# Designing a minibinder for V-type proton ATPase subunit d 2

The target is V-type proton ATPase subunit d 2 from Neognathae, possibly a single domain of it.

Target sequence: MLGPFKESYLEAFYKFCEKQGGTTAEIMRPILEFEADRRAFIITINSFGTELSKDDREKLYPTCGKLYPEGLHLLANADDYEQVKCVADYYAVCNLIS

Starting binder: NDEEREVEELVEIFLSAWEAGDLKVALAIAALVVIKYLEQGRPEVALEALKRMKKRLREAMKKRGSSSSSKDDKKIEEIIDVFMEFLEQLL

Structure prediction before any mutation:
Amino acid sequence: MLGPFKESYLEAFYKFCEKQGGTTAEIMRPILEFEADRRAFIITINSFGTELSKDDREKLYPTCGKLYPEGLHLLANADDYEQVKCVADYYAVCNLIS
Amino acid sequence: NDEEREVEELVEIFLSAWEAGDLKVALAIAALVVIKYLEQGRPEVALEALKRMKKRLREAMKKRGSSSSSKDDKKIEEIIDVFMEFLEQLL
Repeated sequence: MLGPFKESYLEAFYKFCEKQGGTTAEIMRPILEFEADRRAFIITINSFGTELSKDDREKLYPTCGKLYPEGLHLLANADDYEQVKCVADYYAVCNLIS
Repeated sequence: NDEEREVEELVEIFLSAWEAGDLKVALAIAALVVIKYLEQGRPEVALEALKRMKKRLREAMKKRGSSSSSKDDKKIEEIIDVFMEFLEQLL
């Protein structure tokens, strides 16, 4: 479980900003959460037609966004663009409610 | 060369967002610069870009002539300093 691999630079940067607290954390949290989720979508779309397994795809996702954990599981299982679009639509509804 | 042009474009976009009063967009651009060059294994480029953003921001604030800078201007400078601190830990 504790392998030699490191978290992504986005996750490390997110944690650093959170550790600073105050205005830095409050302003940067939604910005970096949005970027994390945007990357998860891009990673998923770019993986179509490759040999990347579902588990390998999911390991590439940053985990500091709002899609974590359920939205990322849905993306990891997406087979095509239409399924990605369904997750994106669900995410937009969740942001409106919250 | 392409890299220097790319950095200059990002700095200009940052300044445009600040001029429009969009603090969050300006900081989003700065954050993307950090992540972009870190993922290329080039934290020194990210740091130079942030230094340029900070310098250009201070120059632009002087042109406004305001001696009472907005609280947002101080927040942007402080947060850019946090980004630079993060990058310096990686150098």

Every structure and effect on binding described here comes from computational prediction, and none from measurement.

## Binder helix 2 and the target's charged residues

Q: What does Val34→Met + Glu39→Ile do to the binder?

A: The design scores far below the parent sequence, the best so far, which is replaced only when outscored. Met34 still meets target Phe13, but Ile39 merely rests against target Arg39, where glutamate forms a salt bridge. The binder shifts, and its Ala31 and Ile35 leave Phe13, perhaps because that charge pair helps position helix 2.

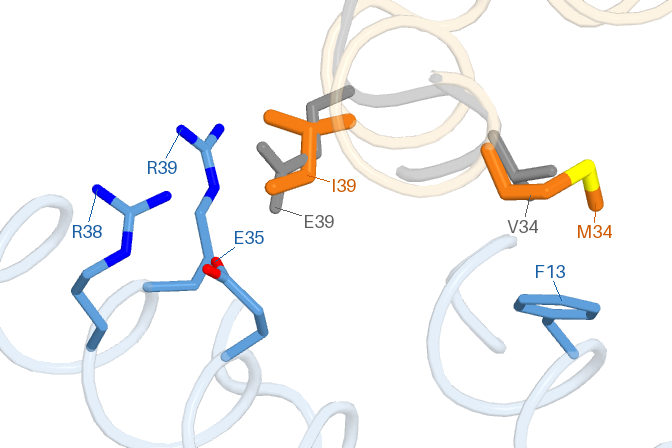
Val34→Met + Glu39→Ile near target Phe13 and Arg39, with the old binder overlaid on the new pose: old side chains gray, new orange, target residues blue. Throughout, dashed lines are the polar contacts of just the one model drawn; the text goes by what most predictions agree on, which may be fewer bonds.

Q: How does Glu39→Phe + Gln89→Thr fare?

A: It scores far below the parent sequence, with no reliably predicted pose. Gln89, on helix 4, only grazes target Phe16, so phenylalanine's inability to form the salt bridge is the likelier cause.

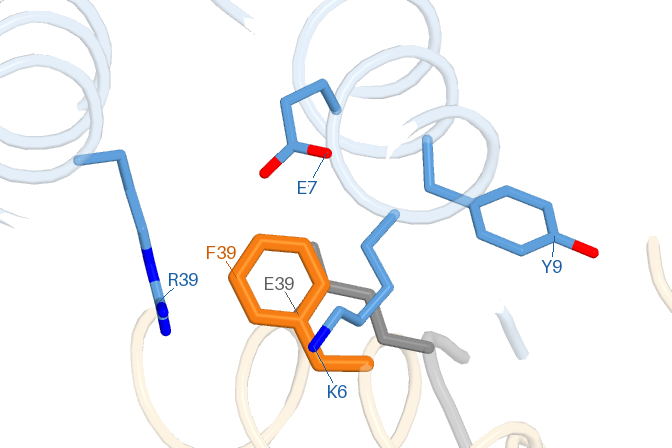
Glu39→Phe beside target Tyr9 and Arg39.

Q: What about Ala28→Lys + Leu32→Ile?

A: This design scores about level with the parent sequence. Lys28 reaches further than alanine, lying against target Ile31 and forming a salt bridge with target Glu35, while Ile32 largely gives up leucine's contact with Glu35. Gain and loss may cancel.

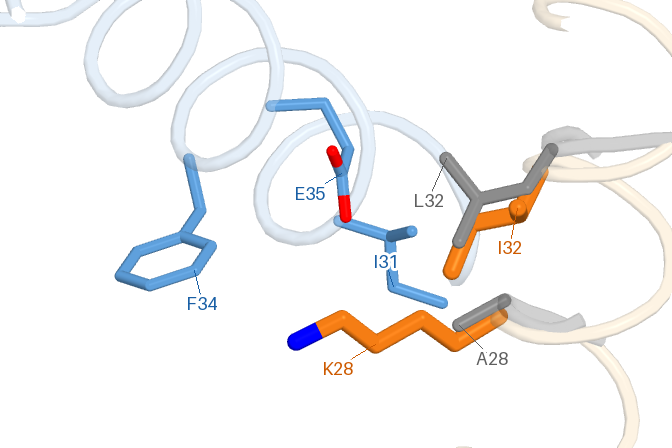
Ala28→Lys + Leu32→Ile with target Ile31 and Glu35.

## Helices 2 and 4 along the target's aromatic face

Q: On helix 4, what follows from Ile79→Thr + Val82→Ala?

A: The score falls far below the parent sequence's, and the binder's placement becomes uncertain. In the parent, Ile79 covers target Thr24, Ile27 and Met28, and Val82 meets target Phe16 and Gln20. Smaller, less hydrophobic replacements probably leave this surface poorly filled.

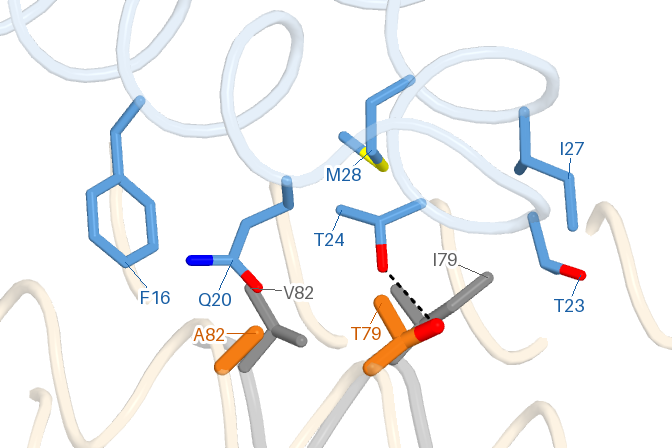
Ile79→Thr + Val82→Ala among target Phe16, Gln20, Ile27 and Met28.

Q: How does Ala31→Tyr + Phe83→Trp compare?

A: It scores far below the parent sequence and yields no dependable pose. Both original residues touch target Phe13, and Phe83 also meets target Met28. Two enlarged side chains plausibly overcrowd this space, though neither can be blamed alone.

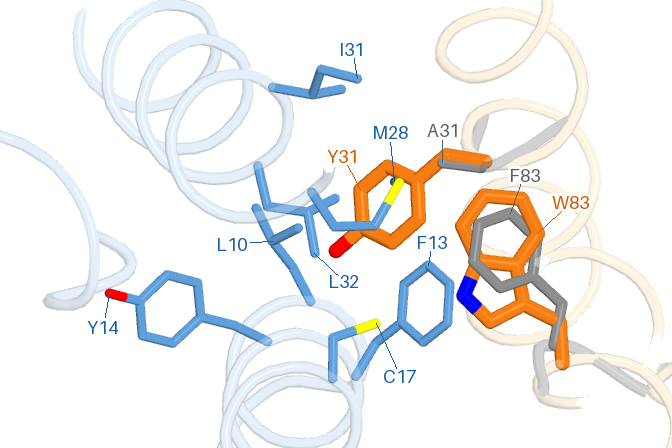
Ala31→Tyr + Phe83→Trp overlaid on the earlier pose, near target Phe13 and Met28.

Q: What happens with Glu39→Arg + Gln89→Ser?

A: The design lands far below the parent sequence, without a trustworthy pose. Position 89 has little contact to lose, but position 39 now offers a positive charge to target Arg39, presumably turning attraction into repulsion.

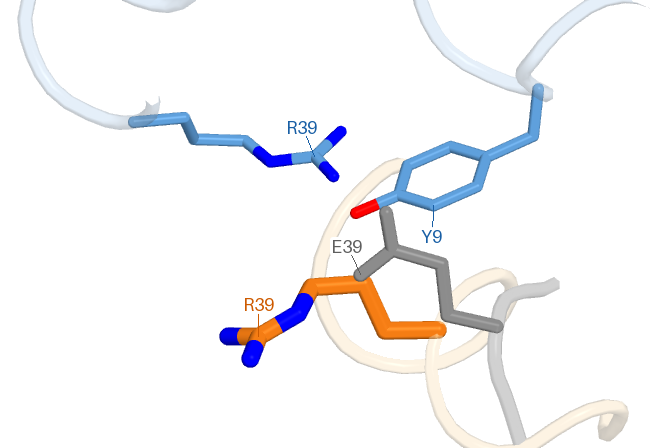
Glu39→Arg beside target Tyr9 and Arg39.

Q: Where does Glu39→Leu + Val82→Leu land?

A: Far below the parent sequence. Leu39 exchanges the salt bridge for contact with target Leu10, and Leu82 keeps target Gln20 but loses Phe16. The binder moves, drawing its Ile79 off target Thr24 and Ile27. Hydrophobic contact seems a poor substitute for the charge pair, although Leu82 may share responsibility.

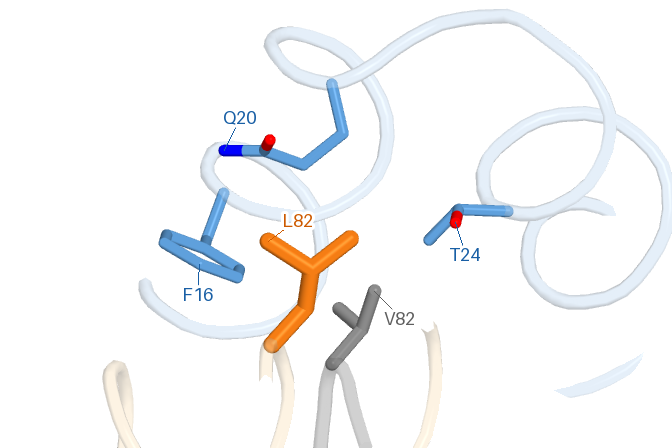
Val82→Leu with target Phe16, Gln20 and Thr24.

Q: What does Glu3→Asp + Leu90→Phe bring?

A: It scores above the parent sequence, and both edits carry forward. Leu90, at the end of helix 4, only brushes target Tyr9, whereas the larger phenylalanine packs against it. This aromatic contact is the likely reason, since neither residue at position 3, on helix 1, steadily touches the target.

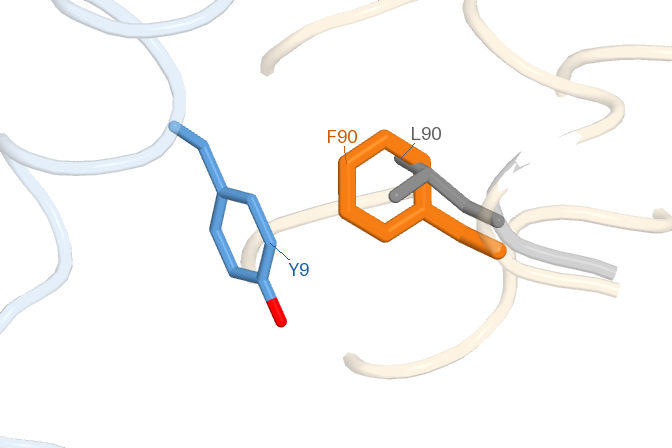
Leu90→Phe beside target Tyr9.

Q: On helix 2, how does Lys24→Tyr + Ile35→Leu do?

A: This design scores above the parent sequence and takes its place. Tyr24 lies against target Ile27 and Ile31, where lysine only skims Ile31. Leu35 keeps isoleucine's target partners, Tyr9, Leu10 and Phe13. Nearby, binder Leu32 gains packing with target Glu35, and binder Glu39 with Tyr9. Either the new ring or leucine's different branching could be responsible.

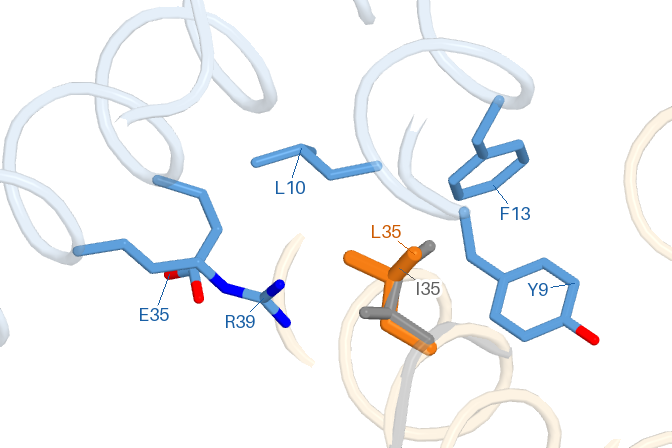
Ile35→Leu among target Tyr9, Leu10 and Phe13.

## Around the target's Ile27 and Met28

Q: What is the effect of Leu23→Lys + Phe83→Met?

A: The score stays close to the new parent sequence's, so neither edit is kept. Either residue at position 23 hardly reaches target Ile27. Met83 preserves the contacts with target Phe13 and Met28, suggesting that a flexible hydrophobic chain can replace the ring.

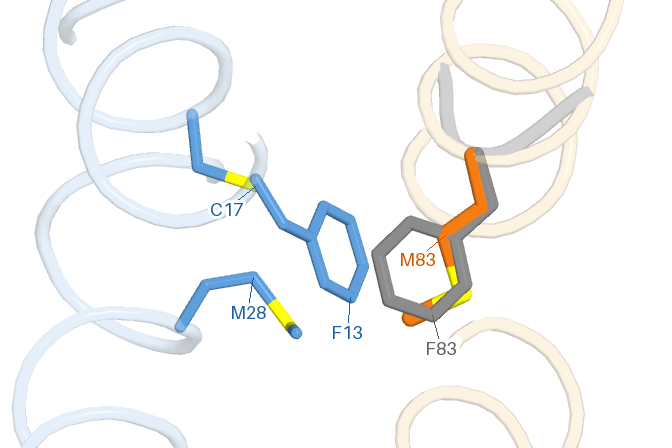
Phe83→Met with target Phe13, Cys17 and Met28.

Q: And Lys63→Arg + Ile79→Val?

A: It roughly ties with the parent sequence. Position 63, on helix 3, has no lasting target contact. The shorter Val79 keeps target Thr24 and Met28 but releases Ile27, which binder Leu27 picks up, possibly compensating.

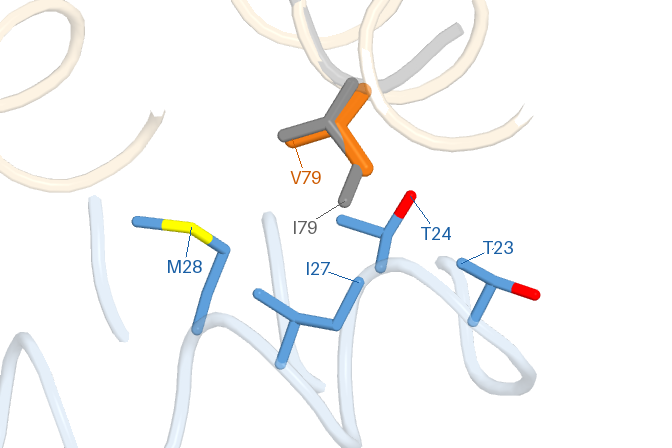
Ile79→Val near target Thr24, Ile27 and Met28.

Q: How about Ala28→Ser + Ile79→Val?

A: This design also scores level with the parent sequence. Serine, like alanine, scarcely touches target Ile31, so its hydroxyl probably matters little. Target Ile27 again passes from binder position 79 to Leu27.

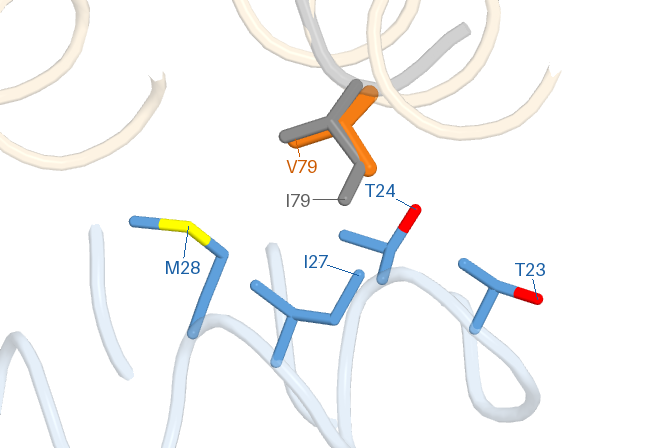
Ile79→Val facing target Thr23, Thr24, Ile27 and Met28.

Q: What comes of Tyr24→Lys + Glu77→Leu?

A: It scores about the same as the parent sequence, which retains Tyr24. Restoring lysine removes the ring's packing on target Ile27 and Ile31, while position 77 makes no steady contact either way. This hints that Leu35 matters more than Tyr24 in their joint gain, unless Leu77 compensates indirectly.

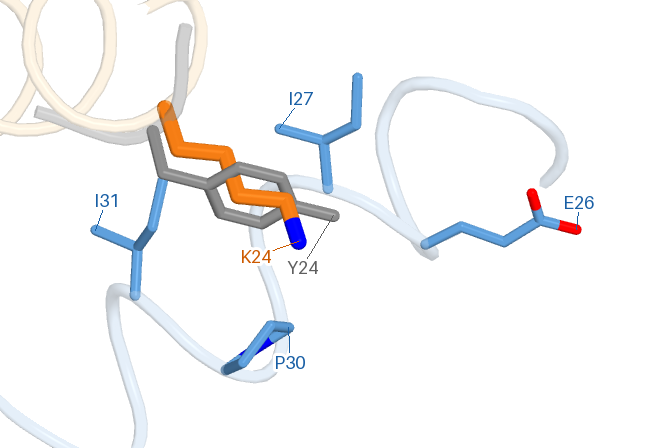
Tyr24→Lys beside target Ile27 and Ile31.

Q: Where does Met61→Ile + Ile79→Val stand?

A: About even with the parent sequence. Position 61, on helix 3, does not engage the target. Val79 loses target Ile27 and binder Leu32 loses target Glu35, but binder Leu27 and Ala28 settle against target Ile27 and Ile31, perhaps restoring the balance.

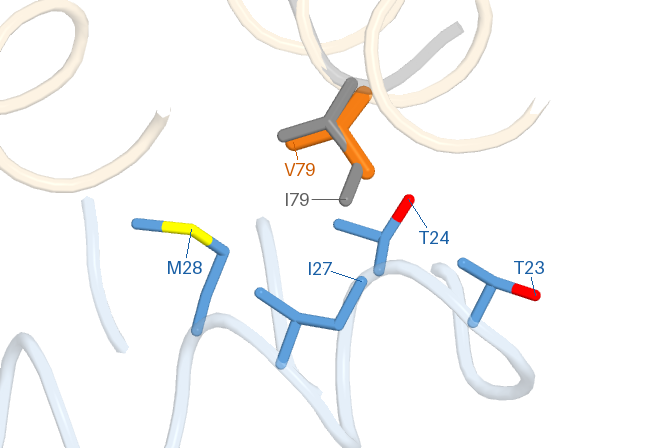
Ile79→Val with target Thr24, Ile27 and Met28.

Q: What does Leu23→Met + Phe83→Gln do?

A: The design scores much like the parent sequence. The polar Gln83 holds target Phe13 but lets go of Met28, while Met23 makes fuller contact with target Ile27 than leucine does. That gain may offset the loss.

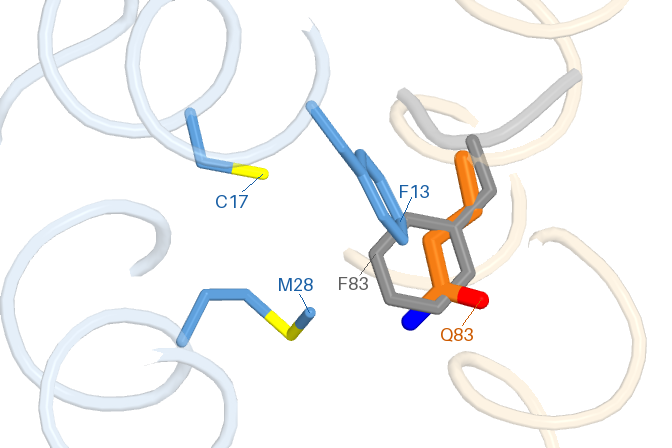
Phe83→Gln near target Phe13 and Met28.

Q: What if Ile79→Val + Phe83→Met come together?

A: The score is again on a par with the parent sequence's. Both residues still meet target Met28, and Met83 keeps target Phe13. Binder Leu23 and Leu27 take over target Ile27 from position 79, so this patch appears to accept several hydrophobic arrangements.

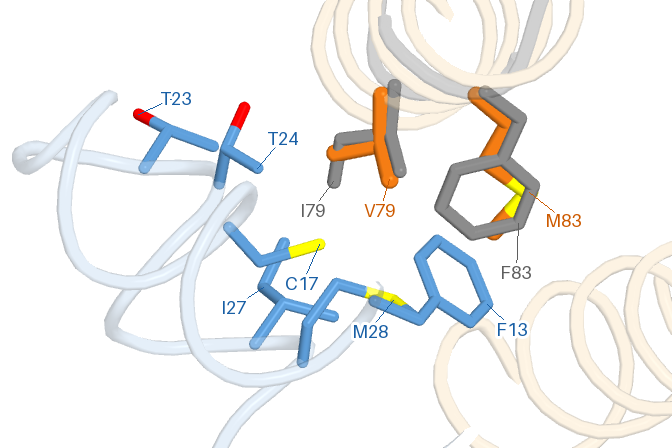
Ile79→Val + Phe83→Met among target Phe13, Ile27 and Met28.

## Facing the target's Tyr9, Ile31 and Gln20

Q: How does Tyr24→Phe + Leu35→Phe turn out?

A: It scores below the parent sequence. Phe24 leaves target Ile27 for Pro30 and Phe34, keeping Ile31. Phe35 adds target Leu32 to leucine's contacts, but binder Ala31 and Val34 both lose target Phe13. The bulky ring at 35 may prop its neighbors away from the target.

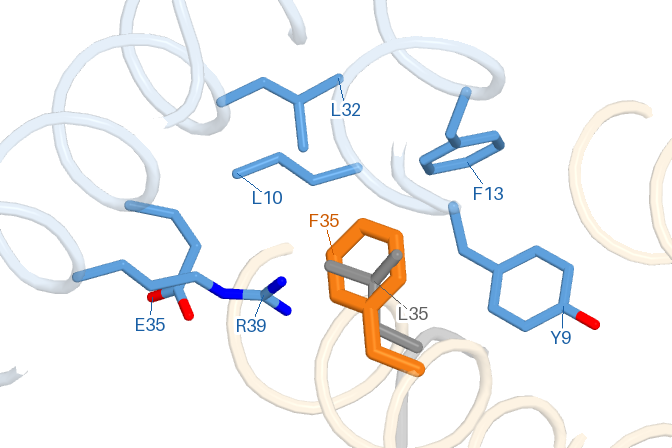
Leu35→Phe among target Tyr9, Leu10, Phe13 and Leu32.

Q: What results from Tyr24→Met + Leu38→Tyr?

A: The score drops below the parent sequence's. Met24 retains target Ile31 but loses Ile27. Tyr38 meets target Tyr9 as leucine does, yet binder Leu35 and Phe90 both lose that partner, suggesting that the larger side chain crowds them out.

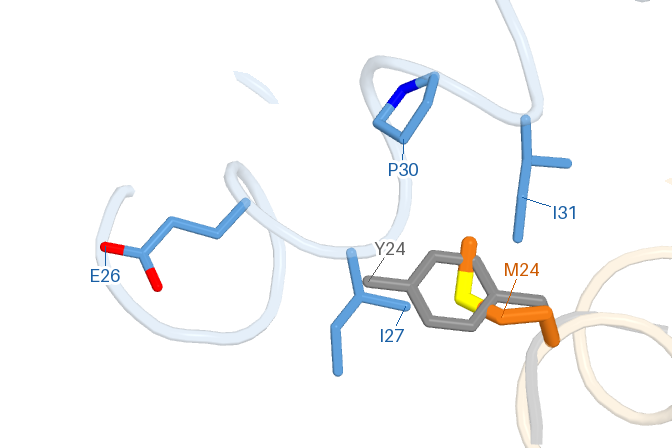
Tyr24→Met beside target Ile27 and Ile31.

Q: How does Ile79→Val + Val82→Ser fare?

A: It scores about level with the parent sequence. Val79 touches target Thr23 and Met28, giving up Thr24 and Ile27. Ser82 trades valine's packing on target Phe16 and Gln20 for hydrogen bonds to Gln20 and Thr24. Those bonds, or a residue at 79 that stays hydrophobic, may explain the contrast with Ile79→Thr + Val82→Ala.

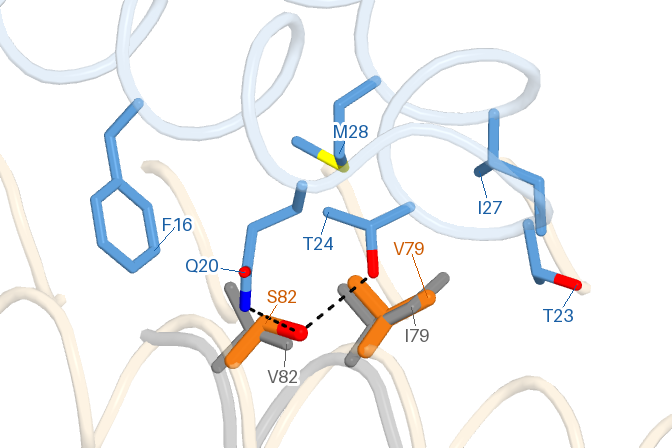
Ile79→Val + Val82→Ser near target Gln20, Thr24 and Met28.

## The whole interface

The best design carries Glu3→Asp + Lys24→Tyr + Ile35→Leu + Leu90→Phe. It scores far above the starting binder and has a confidently predicted interface.

Final sequence: NDDEREVEELVEIFLSAWEAGDLYVALAIAALVVLKYLEQGRPEVALEALKRMKKRLREAMKKRGSSSSSKDDKKIEEIIDVFMEFLEQFL

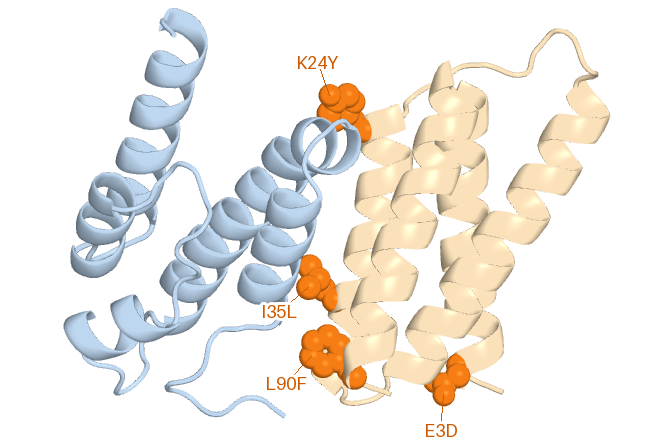
The final complex, with the target pale blue, the binder pale orange and side chains that differ from the start as orange spheres.

The predictions favor two binder helices covering the target's Tyr9, Phe13 and Phe16 with closely fitted hydrophobic side chains. Helix 2 supplies a small Ala31 and aliphatic Val34, Leu35 and Leu38, while helix 4 supplies Phe83, Phe86 and Phe90. They also favor binder Glu39 opposite target Arg39: every design replacing it scores far lower, though each carries a second edit.

Toward target Gln20, Ile27 and Met28 there is more freedom. In the combinations tried, the binder accepts tyrosine or lysine at 24, isoleucine or valine at 79, valine or a hydrogen-bonding serine at 82, and phenylalanine, methionine or glutamine at 83.

The paired edits suggest avoiding loss of the negative charge at 39, threonine at 79 together with alanine at 82, and large rings at 31, 35 or 38, where extra bulk appears to disturb neighboring contacts.